# Mutating a nanobody against the Pseudomonas protease inhibitor Inh

Target, Inh: MKKIIAALALSSTAAMAAPAPDVITRNLQAWAPLEVTLTNGTLQIITDENRVTDQIYQAVLGTGVCGSLWMNKGSWSGVKEVKVLNRHGRQGYVFEGGEADCVELGQLKGDASSAFILERTRWN

Starting nanobody, numbered sequentially along the chain: QVQLVESGGGLVQPRGSLRLSCAASGFTLSDYVVSWYRQAPGKEREMVSTIVVDKNNTNYSDSVKGRFTISRDNAKNTVYLHMNSLKPEDTAVYYCNAFNGTNNPWGQGTQVTVSS

The two are predicted to dock like this:
């Protein structure tokens, strides 16, 4: 008699999105986002826009997300990339950077700021 | 042609008030995020308040929240920083900045000094 050991693979429940860092969430209130969550190092921002334009993306990422670091001391632990998405959570841009990149961005002026952001950006 | 000009700085006693102005010429502020920064001698520049001008949505640093108010006047193409309950630690050069992803103009700054 062959004993079949059926290992019940308990599928892990879908990971609940963690709260985003408080300093980021408070600063993003100026954009009235529909959702701000942190999951596995990805800070996801759902905007109330039908389409996230380049201008919206850079303002939210630069002055919104990175600006939280320039505005208040606080923990940014766990943020490795930033997604800025439309109201449906599908269209937008991804900034491939975190706290250290935002510190560097804060030292830049003029066209260098936009270039810095776009060099680290991919489409979602 | 694109210019931001700060004004309204000066010397004020503790617990006093000032209103700073950031007037734009050569472009329209409504498409921009406007921020007030300050820099004291020997310190890094810090952002103290921001307004998403077209939405009229605002935010403040913890150090100024409840004391400072950012506002806009679209007809005058101007953003204001109303500063109340001023403290010596608010002493700094205050700068305004406007950002829309393409343009990033800065003003030259206005000095605020809070002392008895």
């Amino acid at each position: 008699m062959k004993k079949i050991i059926a290992a019940l693979a308990l599928s892990s429940t879908a990971a609940m999105a963690a709260p985003a860092p408080d300093v980021i969430t408070r600063n993003l209130q100026a954009w009235a986002p529909l959702e701000v969550t942190l999951t596995n190092g990805t800070l996801q921002i759902i905007t109330d826009e039908n389409r996230v334009t380049d201008q919206i993306y850079q303002a939210v990422l630069g002055t919104g997300v990175c600006g939280s670091l320039w505005m208040n001391k606080g923990s940014w632990s766990g943020v490795k990339e930033v997604k800025v998405l439309n109201r449906h959570g599908r269209q937008g841009y991804v900034f491939e950077g975190g706290e250290a990149d935002c510190v560097e961005l804060g030292q830049l002026k003029g066209d260098a700021s936009s270039a810095f952001i776009l060099e680290r950006t991919r489409w979602n | 042609q694109v210019q931001l000009v700060e004004s309204g700085g000066g010397l004020v006693q503790p617990r006093g008030s000032l209103r700073l102005s950031c007037a734009a010429s050569g472009f329209t502020l409504s498409d921009y995020v406007v921020s007030w920064y300050r820099q004291a001698p020997g310190k890094e520049r810090e952002m103290v308040s921001t307004i998403v001008v077209d939405k009229n949505n605002t935010n403040y640093s913890d150090s100024v929240k409840g004391r400072f108010t950012i506002s806009r006047d679209n007809a005058k193409n101007t953003v204001y920083l109303h500063m109340n309950s001023l403290k010596p630690e608010d002493t700094a050069v205050y700068y305004c900045n406007a950002f829309n992803g393409t343009n990033n103009p800065w003003g030259q700054g206005t000095q605020v000094t809070v002392s008895s």

All structures and binding effects described here are computed, not measured.

## Step 1: N57D/N104S

Variant N57D/N104S is predicted to lower affinity sharply. In the starting design, which serves as the template, N57 of CDR2 rests on target A30 and hydrogen-bonds to its backbone, while N104 of CDR3 engages target G110 and S113. The variant has no reliable pose, so neither mutation can be singled out.

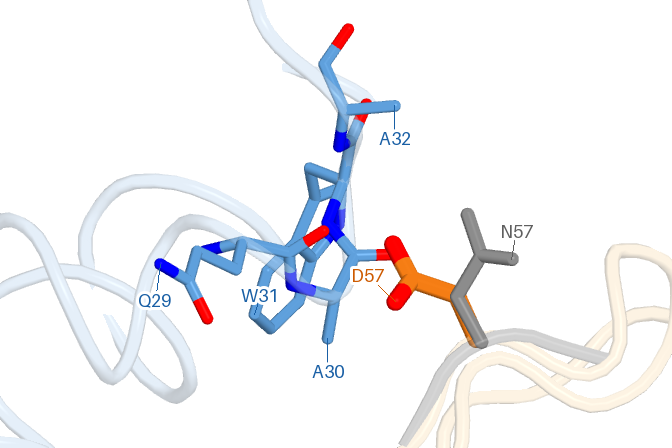
N57D overlaid on the template's pose near target A30 and W31, with the old side chain gray, the new one orange and target residues blue. Throughout, dashed lines are the polar contacts of just the one model drawn; the description keeps to bonds found in a majority of the models.

## Step 2: S35P/V52D

When modeled, S35P/V52D appears to impair binding severely. Binder S35 only grazes target T63, but V52 lies against target A30 and W31. No dependable complex emerges. A carboxylate may be costly on that nonpolar patch, and proline may distort the nanobody's backbone.

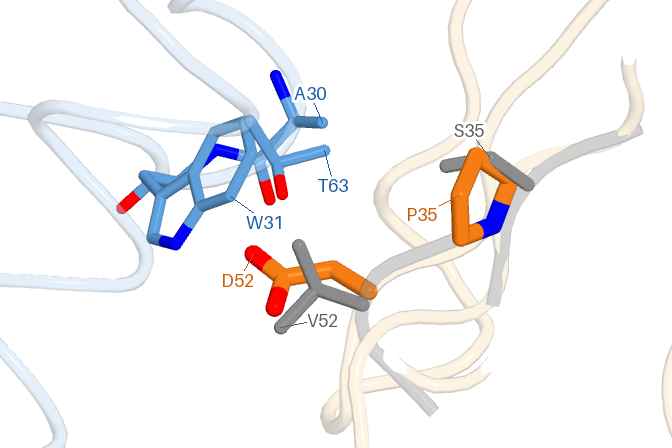
S35P/V52D overlaid on the template's pose, with target A30, W31 and T63.

## Step 3: V33L/N59M

The predicted affinity of V33L/N59M comes out far behind the template's. Binder V33 sits against target W31 and T63, and N59 hydrogen-bonds to target N27 and the R26 backbone. The variant's placement is uncertain, but methionine cannot reproduce the amide's bonding, and leucine might crowd its neighbors.

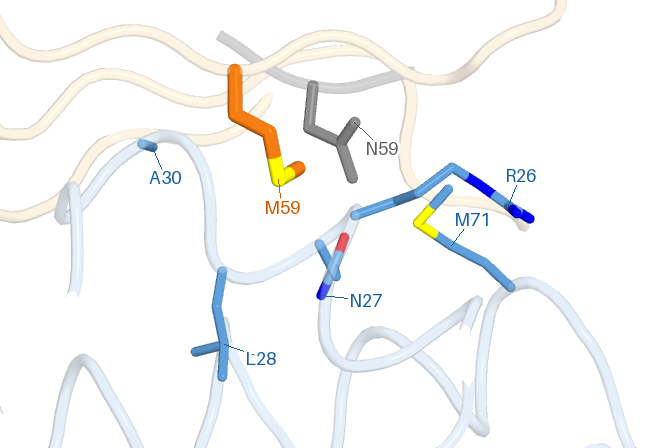
N59M beside target R26, N27 and M71.

## Step 4: V52I/T102L

Variant V52I/T102L is computed to enhance affinity and becomes the template. I52 keeps the contact with target A30 and W31. In CDR3, L102 settles against target Q55, which threonine only brushed, and binder N59 gains a hydrogen bond to the target's N27 backbone. Added nonpolar surface at either mutated site could account for the gain.

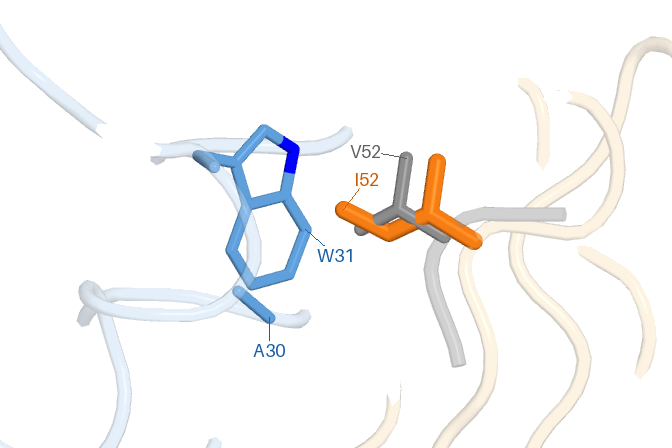
V52I beside target A30 and W31.

## Step 5: N100L/N103E

Modeling N100L/N103E leaves binding about the same, and the template stands. Binder residue 100 skims target Q55 either way, and E103 just reaches target D111, where asparagine had no stable partner. Binder R45 and M47 gain packing on target K109 and T63 respectively, perhaps offsetting a lost hydrogen bond between binder G101 and target Q58.

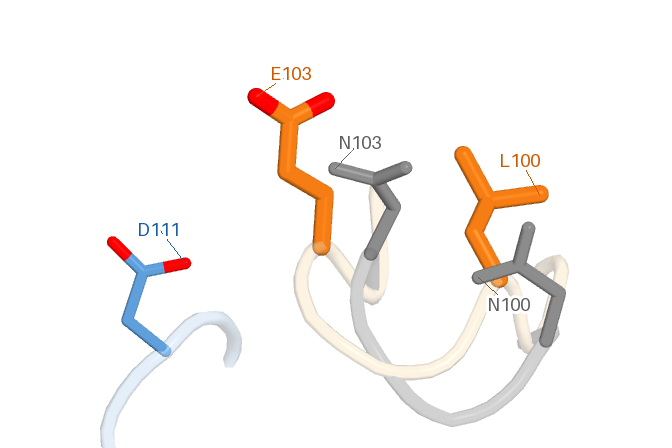
N100L/N103E with target D111.

## Step 6: I52V/L102V

Set against the template, I52V/L102V falls behind in predicted affinity. V52 still meets target A30 and W31, but V102 only skirts target Q55, D111 and S114. Binder N59 loses its bond to the target's N27 backbone, and binder D62 its packing on target N72. Either mutation may loosen the fit.

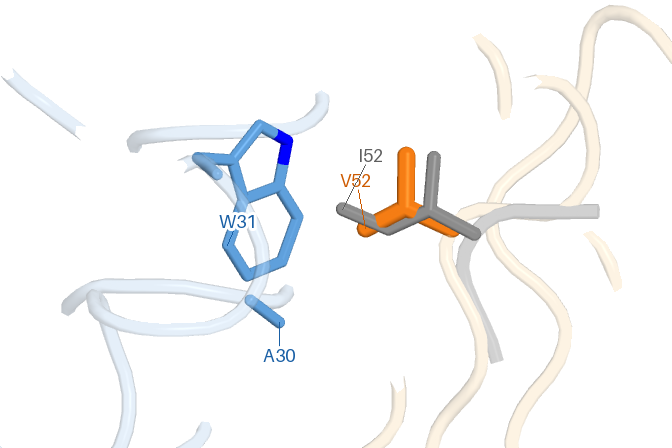
I52V beside target A30 and W31.

## Step 7: D54I/N57L

Variant D54I/N57L is predicted to be strongly affinity-lowering. Binder position 54 has no lasting contact in either form, whereas L57 gives up target A30 for a glancing touch on Q29. Despite new contacts elsewhere, binder N59 loses its bonds to the target backbone, and binder D62 its salt bridge with target R26. This suggests that N57 helps seat its neighbors.

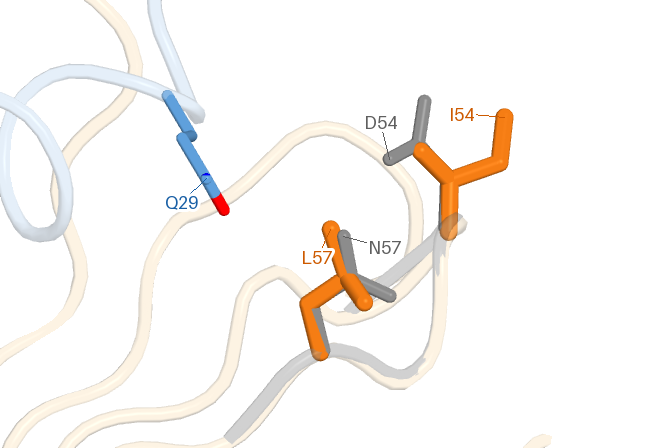
D54I/N57L with target Q29, the template overlaid on the variant's pose.

## Step 8: G101Y/L102Q

The modeled G101Y/L102Q variant appears to bind far more weakly. In the template, the G101 backbone hydrogen-bonds to target Q58 and S114, and L102 leans on target Q55. The variant cannot be placed with confidence; so close a backbone approach may leave no room for a tyrosine ring.

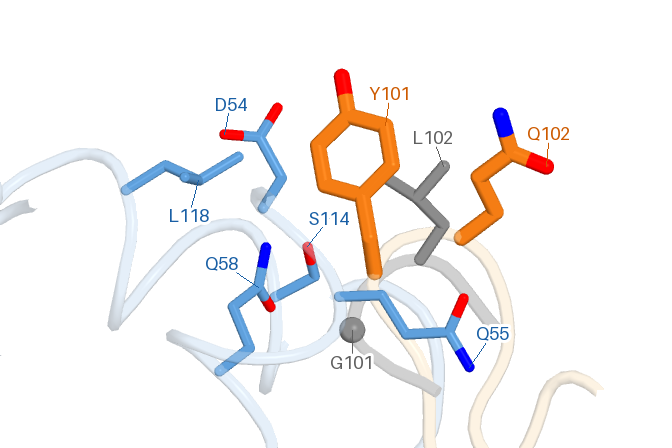
G101Y/L102Q among target Q55, Q58 and S114.

## Step 9: N59A/N104K

The computed affinity of N59A/N104K trails the template's by a wide margin. Both asparagines form hydrogen bonds, N59 with target R26 and N27, and N104 with target G110 and S113. No convincing pose remains. Alanine lacks the bonding group, and lysine could be repelled by nearby target K109.

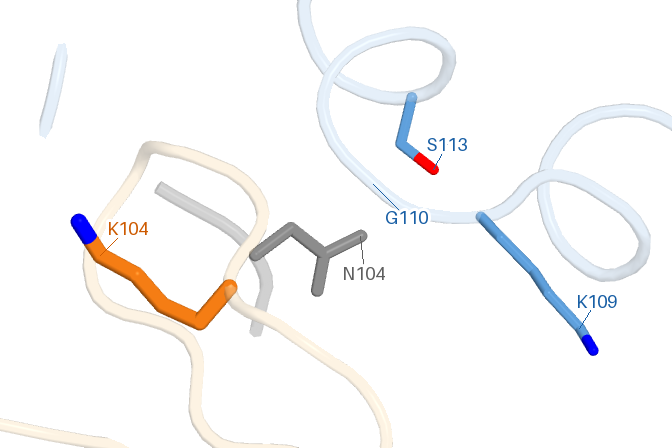
N104K beside target K109, G110 and S113.

## Step 10: N57H/L102I

Variant N57H/L102I is expected to reduce affinity greatly. H57 preserves both the packing and the hydrogen bond with target A30, while I102 leaves target Q55 and only brushes D111. These modest changes do not explain so large a loss.

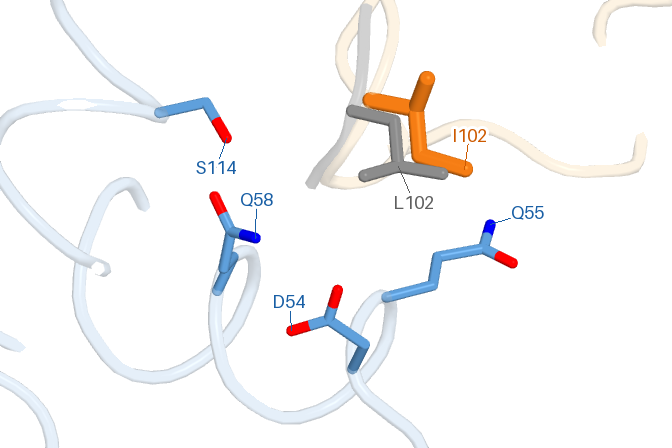
L102I near target Q55, Q58 and S114.

## Step 11: N57F/G101E

In the model, N57F/G101E badly impairs binding. F57 lies across target N27, Q29 and A30 without asparagine's hydrogen bond. E101 forfeits glycine's backbone bonds to target Q58 and S114 and scarcely reaches Q55. The salt bridge from binder D62 to target R26 also goes. Broader packing seems a poor exchange for these polar contacts.

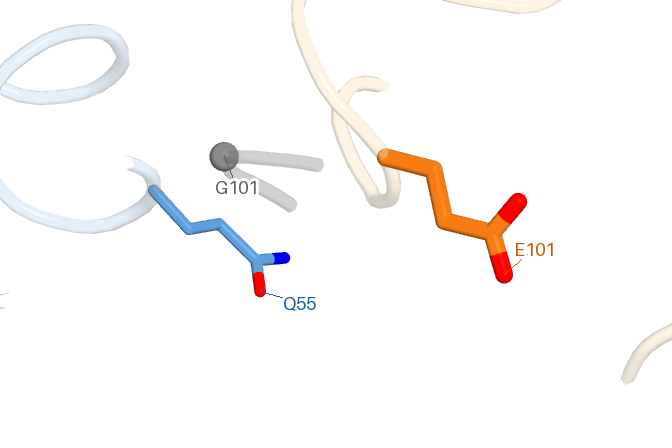
G101E near target Q55, the template overlaid on the variant's pose.

## Step 12: F99I/N104Y

In predicted affinity, F99I/N104Y ends up far below the template. Binder F99 covers target Q58 and A59 on a helix, and N104 bonds to target G110 and S113. The variant's binding mode is unresolved. Isoleucine may cover the helix less well, and tyrosine may be too bulky for the amide's site.

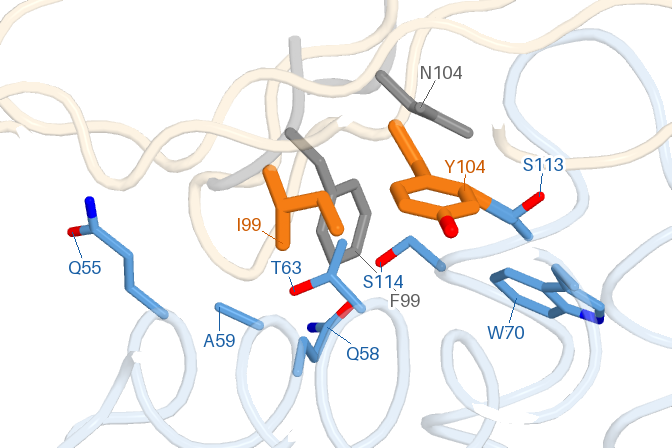
F99I/N104Y with target Q58, A59, S113 and S114.

## Step 13: S35D/N59R

Variant S35D/N59R is computed to weaken affinity drastically. It puts a charge where binder S35 grazes target T63, and replaces the amide bonded to target R26 and N27. Without a trustworthy pose, burial of aspartate and repulsion from target R26 remain only possibilities.

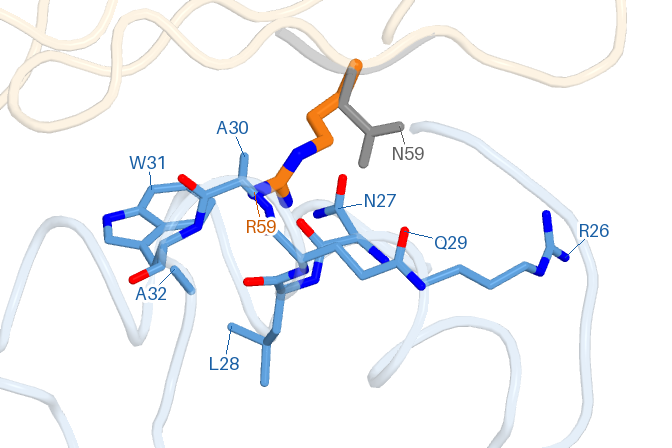
N59R overlaid on the template's pose, along target R26 through A32.

## Step 14: N56G/N103K

When modeled, N56G/N103K appears to enhance binding, and both mutations enter the template. Neither position holds a persistent target contact before or after, so contacts do not explain the gain. Glycine might ease the CDR2 turn, or lysine might be drawn toward target D111 from a distance.

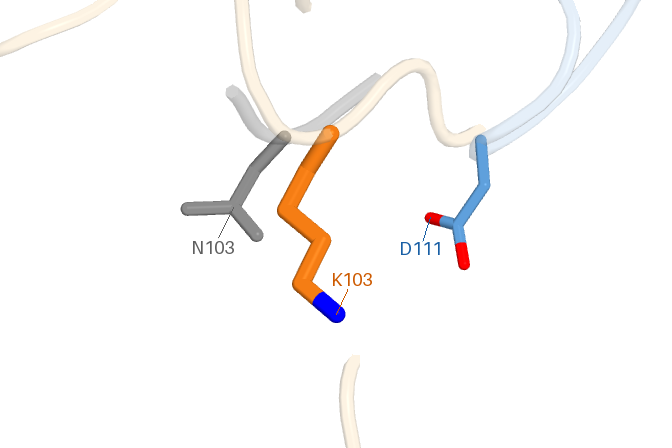
N103K with target D111.

## Step 15: G101D/N104Y

The expected affinity of G101D/N104Y comes out far behind the template's. Both positions disengage: D101 loses the bonds to target Q58 and S114, and Y104 those to target G110 and S113. Binder F99 shifts from target A59 to G62, suggesting that the larger side chains displace CDR3.

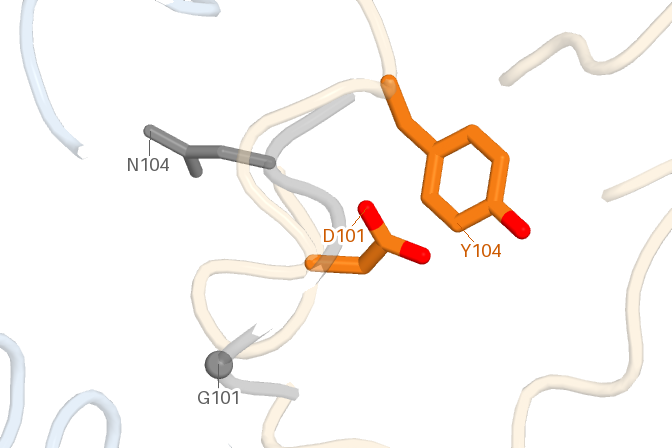
G101D/N104Y, the template overlaid on the variant's pose, with no target residue near enough to draw.

## Step 16: T50M/L102G

Variant T50M/L102G is predicted to raise affinity and is carried forward. In the template, T50 only skims target T63 and M71, whereas M50 packs against target W31. L102 is by now loosely engaged, and G102 likewise just brushes target D111 and S114.

Binder K103 gains a backbone-to-backbone hydrogen bond with target D111. Binder N104 trades its bond to target S113 for new ones to S114 and the G110 backbone, while binder M47 leaves target G67. Methionine's reach, glycine's flexibility or both may be responsible.

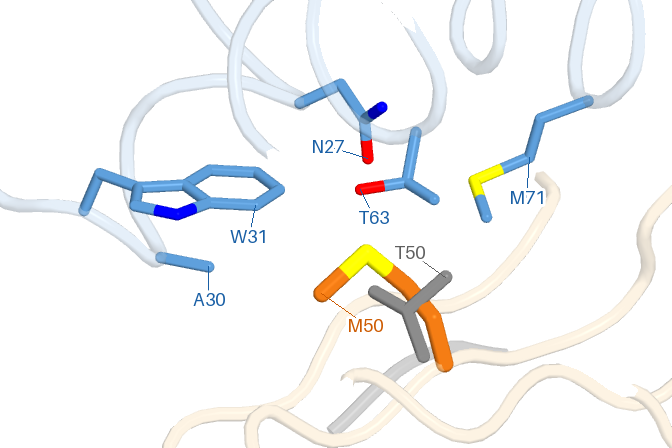
T50M among target W31, T63 and M71.

## The resulting design

The best design carries T50M/V52I/N56G/T102G/N103K and is predicted to bind far better than the start, with a confidently modeled interface.

Final nanobody: QVQLVESGGGLVQPRGSLRLSCAASGFTLSDYVVSWYRQAPGKEREMVSMIIVDKGNTNYSDSVKGRFTISRDNAKNTVYLHMNSLKPEDTAVYYCNAFNGGKNPWGQGTQVTVSS

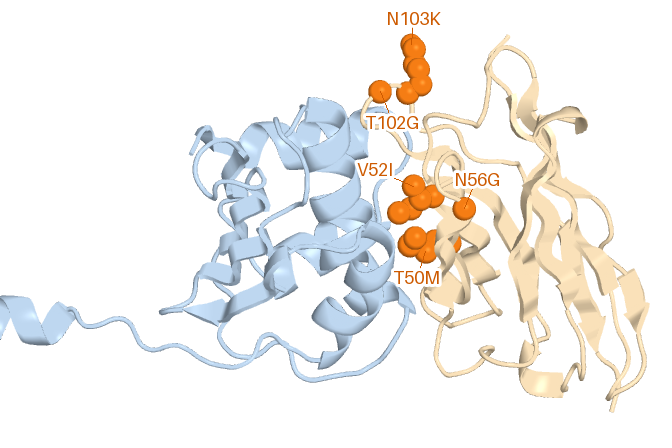
The final complex, target pale blue and binder pale orange, with side chains that differ from the start as orange spheres.

## What Inh wants from a binder

The predictions favor nonpolar side chains against the target's helices: binder M50 on target W31, I52 on A30 and W31, V33 on T63, and F99 on Q58, A59 and T63. Framework Y37 and M47 lie against target W70, and binder K55 and D62 form salt bridges with target E49 and R26 respectively, although no step tests these positions.

Polar recognition appears to favor asparagine at binder 57 and 59, bonding to target A30 and N27, and at 104, bonding to target G110 and S114. Glycine at binder 101 probably allows the close backbone approach to target S114. Positions 56, 102 and 103 are more open to change, with glycine, glycine and lysine in the favored combination.

The predictions disfavor variants that replace those asparagines, add a side chain at 101, put aspartate at 52, or put proline or aspartate at 35. Because the mutations come in pairs, each preference for a single position remains an inference.